Substitutions at the interface between an antibody Fv and a DUF6968 protein

The surface covered by this binder consisted of a short helical stretch bearing acidic side chains, flanked by loops that presented arginines. It belonged to a DUF6968 domain-containing protein from Hyphomicrobiales. All structures and binding effects described here were inferred by computation, not measured.

The target sequence, possibly a single domain of the protein: MVIATRVLKLRGDNAEIPIRIFAPVEAERSWECTFEIGWPQGVQRKRAAGADAVQALEFALRLIGTLLYSSDLHEAGRLMWDQPGRGYGFPVPNTIRDRLIGDDARLL

The heavy and light variable domains of the starting Fv: VH: QVQLVQSGAEVKKPGASVKVSCKASGYTLTDFWMHWVRQAPGQGLEWMGYIDPYNGKTKYNEKFKGKATMTSDTSASTAYMELSSLRSDDTAVYYCARDGIESVRSFAYWGQGTTVTVSS VL: DIVMTQSPSTLSASVGDRVTITCKASQSLSYPPAWYQQKPGKAPKLLISDTSKLQSGVPSRFSGSGSGTEFTLTISSLQPDDFATYFCQQSSFGIFTFGQGTKLEIK

This is the structural model for those sequences.
Amino acid sequence: MVIATRVLKLRGDNAEIPIRIFAPVEAERSWECTFEIGWPQGVQRKRAAGADAVQALEFALRLIGTLLYSSDLHEAGRLMWDQPGRGYGFPVPNTIRDRLIGDDARLL
Amino acid sequence: QVQLVQSGAEVKKPGASVKVSCKASGYTLTDFWMHWVRQAPGQGLEWMGYIDPYNGKTKYNEKFKGKATMTSDTSASTAYMELSSLRSDDTAVYYCARDGIESVRSFAYWGQGTTVTVSS
Amino acid sequence: DIVMTQSPSTLSASVGDRVTITCKASQSLSYPPAWYQQKPGKAPKLLISDTSKLQSGVPSRFSGSGSGTEFTLTISSLQPDDFATYFCQQSSFGIFTFGQGTKLEIK
Repeated sequence: MVIATRVLKLRGDNAEIPIRIFAPVEAERSWECTFEIGWPQGVQRKRAAGADAVQALEFALRLIGTLLYSSDLHEAGRLMWDQPGRGYGFPVPNTIRDRLIGDDARLL
Repeated sequence: QVQLVQSGAEVKKPGASVKVSCKASGYTLTDFWMHWVRQAPGQGLEWMGYIDPYNGKTKYNEKFKGKATMTSDTSASTAYMELSSLRSDDTAVYYCARDGIESVRSFAYWGQGTTVTVSS
Repeated sequence: DIVMTQSPSTLSASVGDRVTITCKASQSLSYPPAWYQQKPGKAPKLLISDTSKLQSGVPSRFSGSGSGTEFTLTISSLQPDDFATYFCQQSSFGIFTFGQGTKLEIK
């Protein structure tokens, strides 16, 4: 079940990059939160694990941020949420906080 | 149809400056970074840096920091690259370039080049 | 800093030959490289992006391959229009670096 969606866009053609976050589910030894990123070349589906549903969701948000900031489209300046250079509203692990731009660097 | 048209050839003396223009058509200038690439006579290609015309943010190759200044004018759909304190080894062809829709870190579109000659 | 080293610097070949130009990166590339063709007095032309993605309008005799630190451009059957200088290009870490070029000449 999708519980949250964010739509990013590509500069130039305004192609949409939907990000879908699914409800955390209990697994054998953890909680898992699945998400999808709708890249132009195909949907990327990943999951994060946590001790409970909240932690799984938090780690999923950080993994989304990591994948966005390490993407070809980000590094080429093509990826945007509402405006270029403002960030995407997803956190990242502390080890890569220096990659954050715009509002992400200020608020996250 | 994307087209990048650069200003004409320049002949300058050492110590002068030059401002090369790159007029973009067939797309909105603020939607893409604009890169600048240099090629000295008989030499290879050197990436100089880029400007994001949307917000004016620039990134320069370390070799060209303090030498090159990149700007843009959205109302003219034009990017500019200025070289200061010209020396004879600044003699080169200067290109503007833009990435493609599906080739985001490759330069699909190039200006025709602007020859800058620095001689005394 | 990533250095891109092309080999050979000059290549003499005849029409119909199969030619291969190699580009070696000083470290593994995170992002696939591109290849350009340049004729005298002209701007470079993008041939291949993402190691092997042929650009629109580029003849199918051009191909690219490689991974890690070594990448190749191959022309399967050389045509008169292919005599030019070829450059590879990398874009890892927000820096763009070209190889020094390979001049392909008529033998």

Binder residues carry the prefix H: for the heavy chain or L: for the light chain, and target residues carry none. Numbering is sequential along each chain and follows no antibody scheme.

In round 1, we would expect the H:D52L variant to bind more weakly than the starting design. In CDR-H2, H:D52 had formed a salt bridge with target R11. Leucine is similar in size but uncharged, and the variant could not be placed reliably on the target, which suggested that the charge pair mattered.

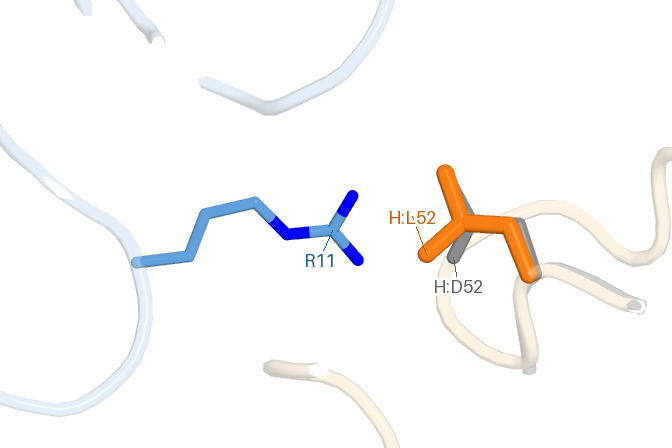
H:D52L is overlaid on the earlier pose, with the old side chain in gray, the new one in orange and target R11 in blue. These views use one predicted model apiece and draw its polar contacts as dashes; the text goes by what most predictions agree on, which may be fewer bonds.

With H:Y54L + L:G94K in place in round 2, the binder was predicted to bind less well. H:Y54, in CDR-H2, had hydrogen-bonded to Q83 and rested against Q83 and P84, while L:G94, in CDR-L3, had only grazed E75. No dependable complex emerged. Either the loss of the ring or the added lysine could have been responsible.

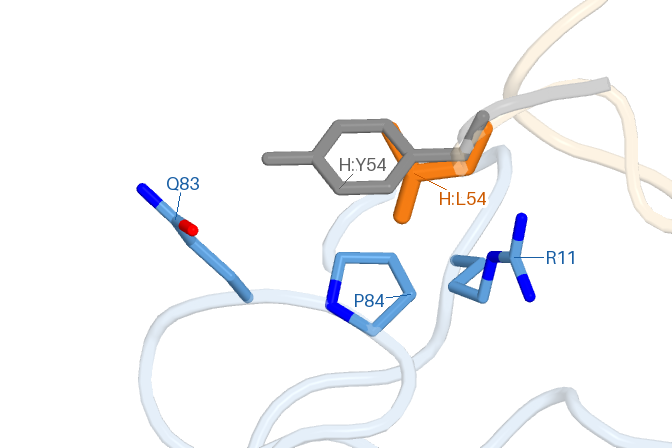
H:Y54L is overlaid on the earlier pose near target R11, Q83 and P84.

The H:G100E variant of round 3, also built from the starting design, was computed to be the weaker binder. The backbone of this CDR-H3 glycine had hydrogen-bonded to R78. Although glutamate can pair with arginine, the variant had no well-defined binding mode. The loop may have needed the small size or flexibility of glycine.

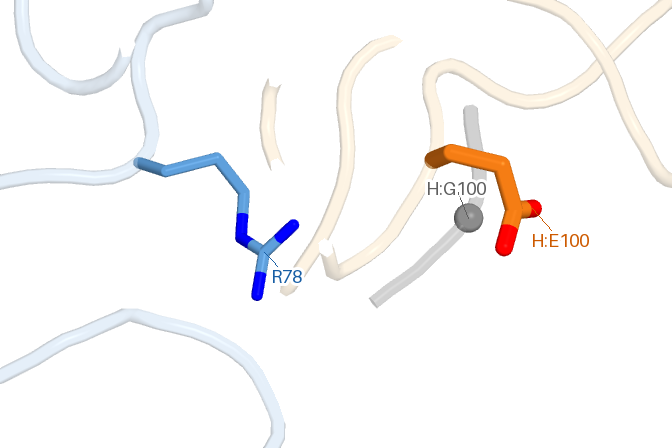
H:G100E is overlaid on the earlier pose beside target R78.

Predicted affinity decreased following H:N55V in round 4. This CDR-H2 asparagine had made no consistent contact with the target, and the variant's placement was uncertain, so the contacts did not explain the result.

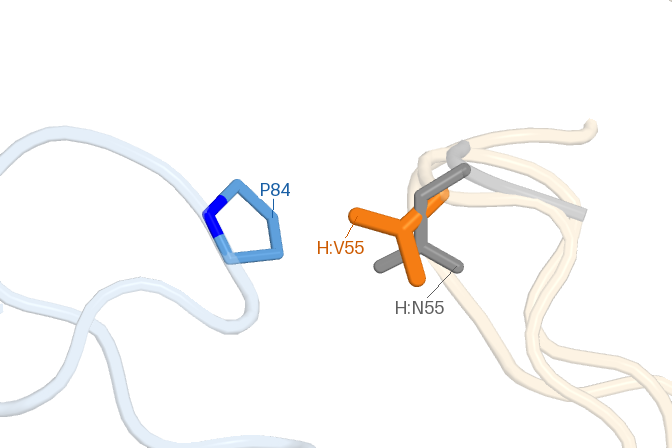
H:N55V is shown with target P84.

For H:D31R, in round 5, we would expect weaker binding than for the starting design. In CDR-H1, H:D31 had lain against G12 and made a backbone hydrogen bond to R11. The variant gave no trustworthy pose, perhaps because a long, positive side chain was poorly tolerated so near a target arginine.

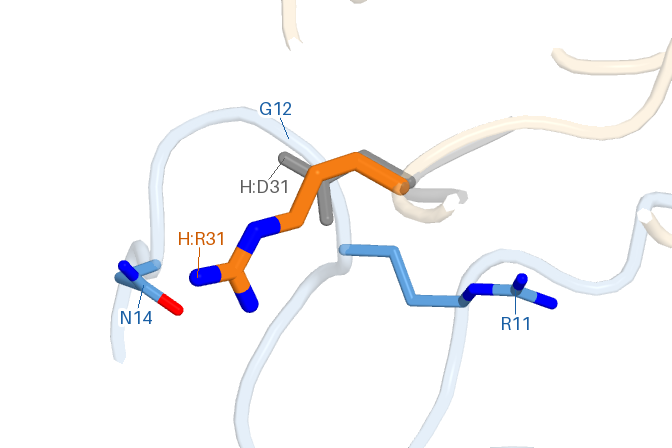
H:D31R is overlaid on the earlier pose near target R11, G12 and N14.

With H:D99L in place in round 6, the binder was modelled as binding worse. This CDR-H3 aspartate had only brushed A76 and R78, and the leucine variant could not be positioned with confidence. Such marginal contacts offered no clear explanation. The starting design remained the best design so far.

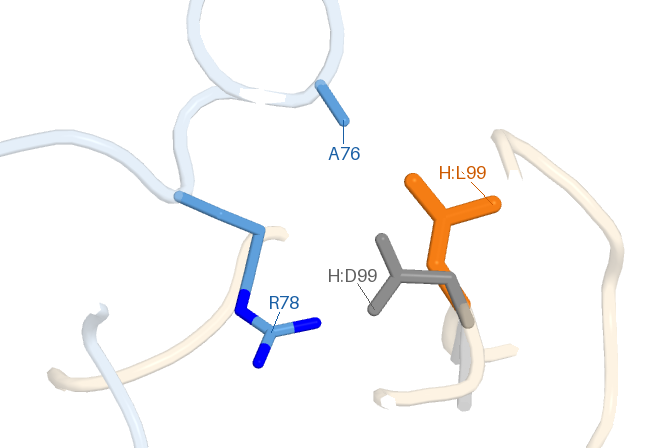
H:D99L is overlaid on the earlier pose near target A76 and R78.

The L:Y31K variant was built from that design in round 7 and was predicted to be the stronger binder. In CDR-L1, the tyrosine had lain against D72 and E75, hydrogen-bonding to E75 and to the backbone of S70. Lysine kept the S70 bond and the D72 contact and added a salt bridge to D72. Elsewhere, H:R105 gained a salt bridge to E75, while H:I101 lost its backbone hydrogen bond to R78. A positive charge appeared to suit the acidic helix, and the substitution was carried forward.

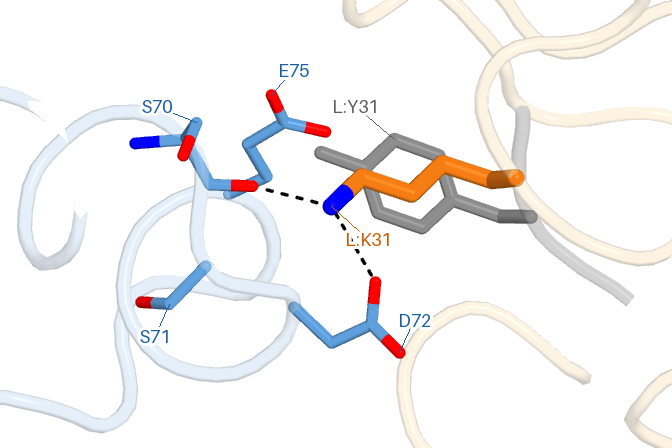
L:Y31K is shown with target S70, S71, D72 and E75.

Relative to this new reference, computed affinity was roughly maintained following H:R105M in round 8. The CDR-H3 arginine had formed salt bridges with D72 and E75 and leaned on E75 and A76. Methionine touched all three without a charge, and L:K31 picked up a salt bridge to E75, which may have compensated. The arginine was retained.

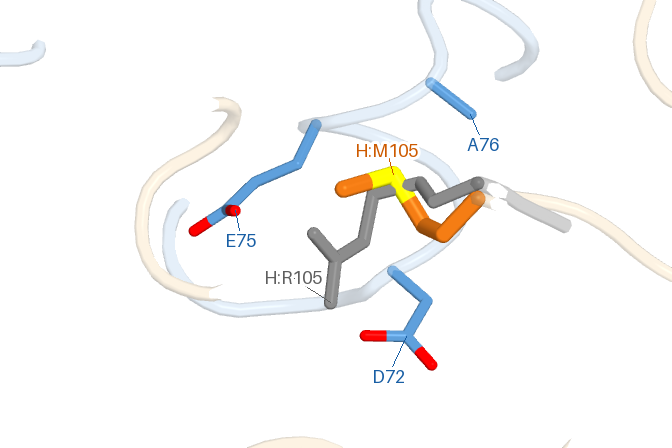
H:R105M is shown with target D72, E75 and A76.

Round 9 returned to H:D99L, for which we would now expect far stronger binding than for the best design so far. Where aspartate had scarcely reached A76 and R78, leucine settled against A76. H:G100 lost its backbone bond to R78, and H:R105 lost both its packing and its salt bridge with E75, yet the variant became the best design so far.

A nonpolar side chain is a reasonable partner for alanine, but that alone could not account for both this round and round 6. The two backgrounds differed only by L:Y31K, so the lysine may have secured an arrangement in which leucine could pack usefully. The value of a substitution thus depended on a residue in the other chain.

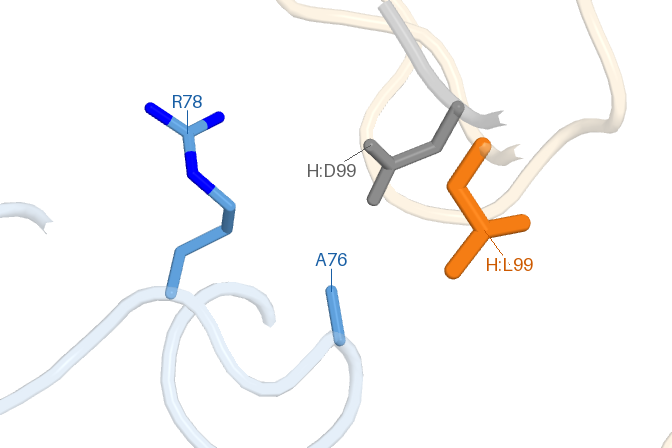
H:D99L is shown with target A76 and R78.

With H:W33F in place in round 10, the binder was predicted to bind about as well as before. The CDR-H1 tryptophan had covered E75, A76 and G77, whereas phenylalanine covered only A76 and G77. The smaller aromatic ring seemed sufficient, but it was not adopted.

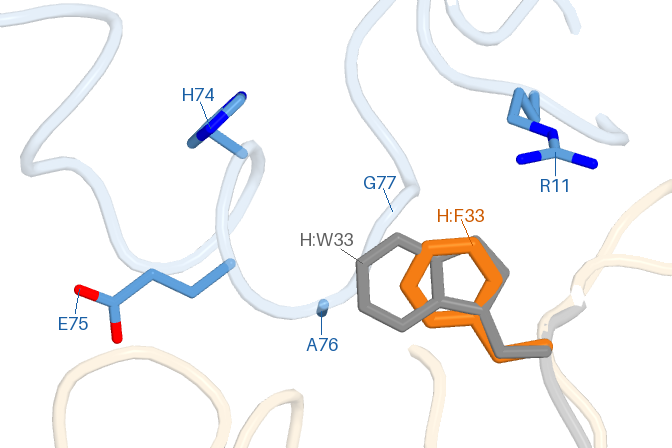
H:W33F is shown with target R11, H74, E75, A76 and G77.

The H:D52N + L:S91N variant of round 11, built from the best design so far, was computed to be much the weaker binder. H:D52 had paired with R11, while L:S91, in CDR-L3, had only skimmed E75. No reliable complex was obtained. Asparagine keeps the shape of aspartate without its charge, making the lost salt bridge a likely cause, although the two substitutions were not tested separately.

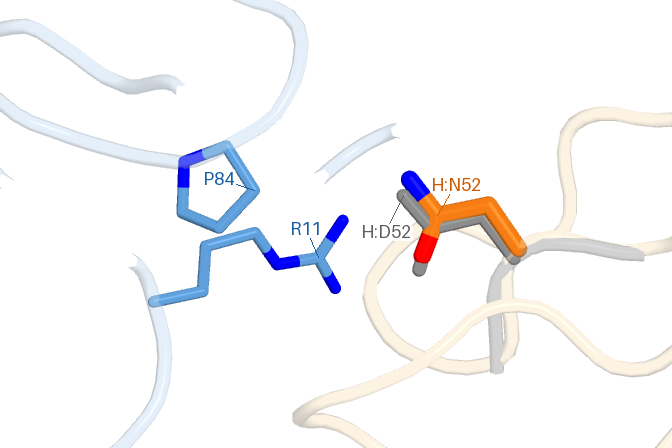
H:D52N is overlaid on the earlier pose near target R11 and P84.

Following H:I101Y + L:F93R in round 12, predicted affinity increased. In CDR-H3, isoleucine had hardly met R78. Tyrosine lay against both D13 and R78, hydrogen-bonded to D13 and made a backbone hydrogen bond to R78. In CDR-L3, phenylalanine had made only glancing contact with E75 and R99. Arginine formed a backbone hydrogen bond to E75 and a salt bridge with D98, and rested against R99 despite their like charges.

Both substitutions replaced a loosely engaged hydrophobic group with one capable of polar interactions, so neither could be given sole credit. They were carried forward together.

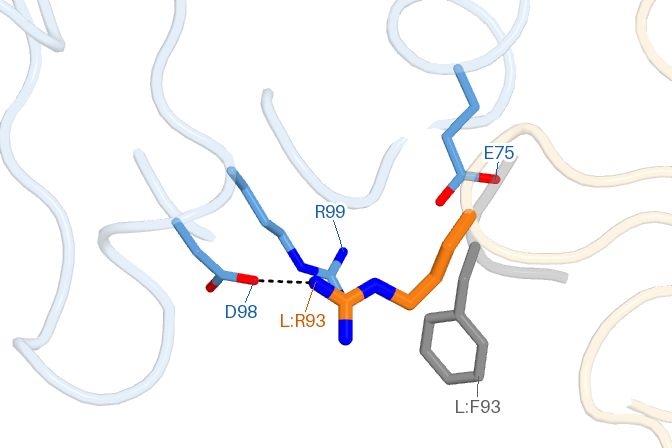
L:F93R is shown with target E75, D98 and R99.

For H:D52K, in round 13, we would expect far weaker binding than for the best design so far. The substitution put a positive charge where aspartate had paired with R11, and the variant had no convincing pose. An attraction had probably become a repulsion.

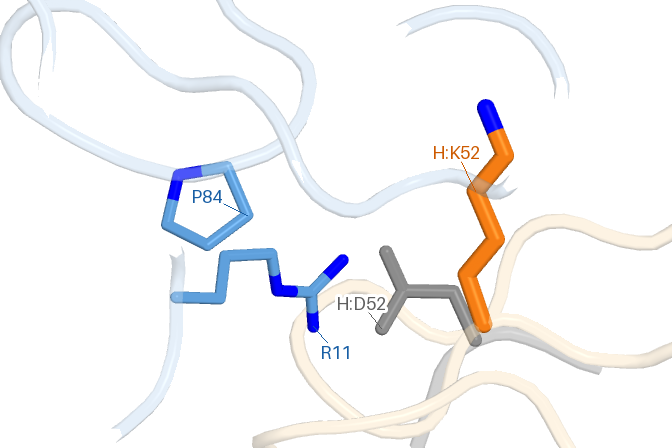
H:D52K is overlaid on the earlier pose near target R11 and P84.

With H:W33H in place in round 14, the binder was modelled as binding less well. Histidine kept the tryptophan's contact with G77 but not those with E75 and A76. A salt bridge between L:K31 and E75, present by this stage, also disappeared. Comparison with phenylalanine suggested that the position needed a hydrophobic ring large enough to reach A76.

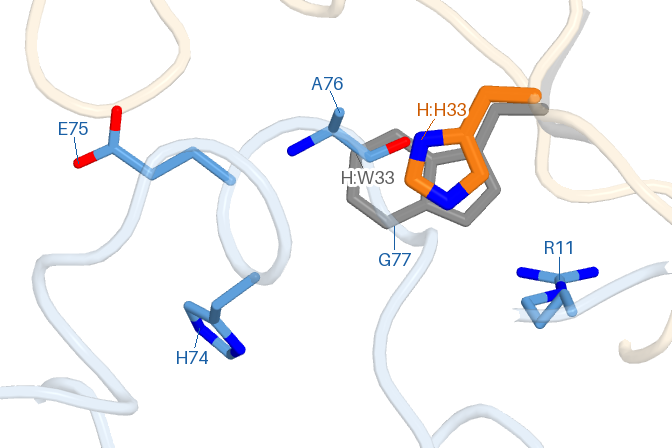
H:W33H is shown with target R11, H74, E75, A76 and G77.

The H:D31N variant was built from the best design so far in round 15, and its predicted binding was neither clearly stronger nor weaker. Aspartate and asparagine both sat against G12, so the negative charge appeared dispensable here. The aspartate was kept.

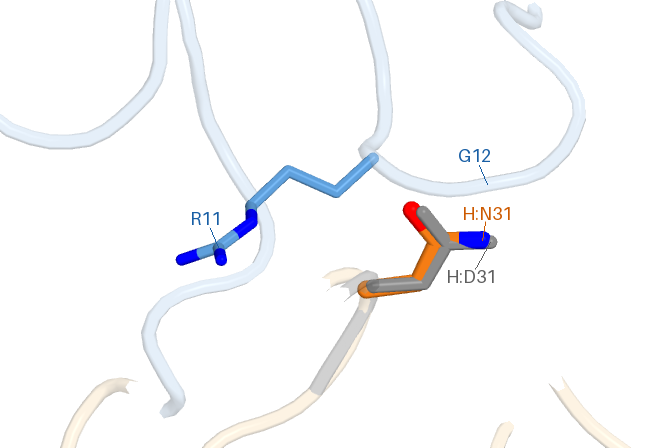
H:D31N is shown with target R11 and G12.

Following H:D52V in round 16, computed affinity decreased sharply. Valine, branched and nonpolar, had no means of replacing the salt bridge to R11, and the variant's position on the target was unresolved. This again pointed to a need for the carboxylate.

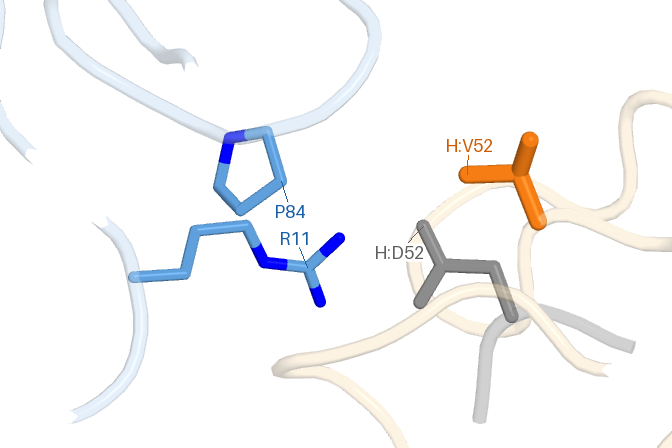
H:D52V is overlaid on the earlier pose near target R11 and P84.

For H:Y101W, in round 17, we would expect binding on par with the best design so far. Tryptophan preserved the packing against D13 and R78 and the backbone bond to R78. It lost the hydrogen bond to D13 but extended over G12, possibly an even exchange. The tyrosine stayed.

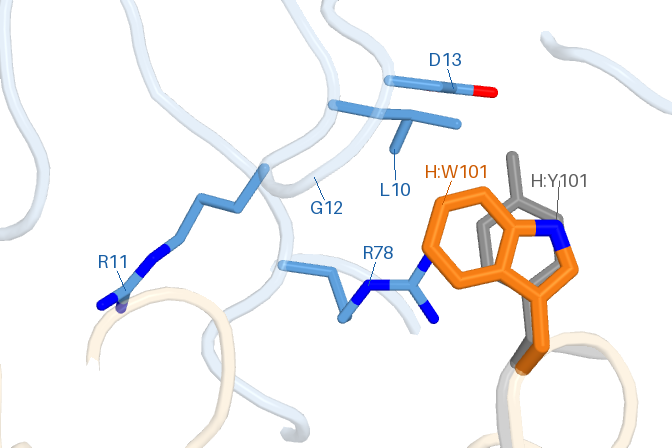
H:Y101W is shown with target L10, R11, G12, D13 and R78.

With H:F32Y in place in round 18, the binder was predicted to bind about the same. Either ring at this CDR-H1 position rested on R78, and the added hydroxyl found no evident partner. The substitution was not carried forward.

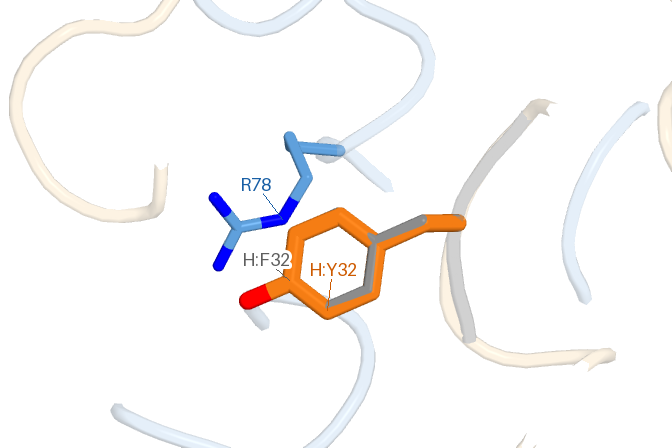
H:F32Y is shown with target R78.

The best design overall was that of round 12, which carried H:D99L + H:I101Y + L:Y31K + L:F93R. It was predicted to bind far better than the starting design, and its interface was modelled with confidence.

Its sequences were: VH: QVQLVQSGAEVKKPGASVKVSCKASGYTLTDFWMHWVRQAPGQGLEWMGYIDPYNGKTKYNEKFKGKATMTSDTSASTAYMELSSLRSDDTAVYYCARLGYESVRSFAYWGQGTTVTVSS VL: DIVMTQSPSTLSASVGDRVTITCKASQSLSKPPAWYQQKPGKAPKLLISDTSKLQSGVPSRFSGSGSGTEFTLTISSLQPDDFATYFCQQSSRGIFTFGQGTKLEIK

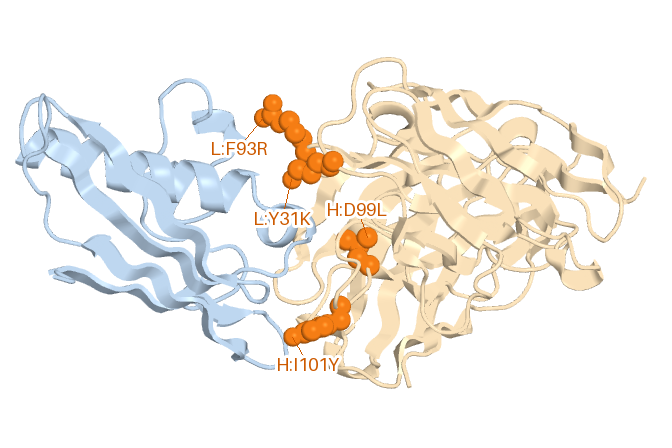
The final complex is shown with the target in pale blue, the binder in pale orange and the side chains that differ from the start as orange spheres.

Taken together, the predictions favored a binder that matched the target's charges patch by patch. R11 called for aspartate at H:52, supported by a backbone hydrogen bond from H:T30. The acidic helix at D72 and E75 called for lysine at L:31. With that lysine present, leucine at H:99 was strongly favored against A76, and H:105 tolerated methionine in place of arginine. Tyrosine at H:101, facing D13 and R78, and arginine at L:93, reaching D98, were favored as a pair. The aromatic positions allowed some latitude: tyrosine or tryptophan at H:101, tryptophan or phenylalanine at H:33, and phenylalanine or tyrosine at H:32.

The predictions argued most consistently against removing or reversing the charge at H:52. They also disfavored histidine at H:33 and arginine at H:31, where asparagine was acceptable. H:G100E, H:N55V and H:Y54L + L:G94K were likewise unfavorable. Like H:D31R, however, these were tried only in the starting design, and H:D99L showed that a predicted effect could reverse once another part of the interface had changed.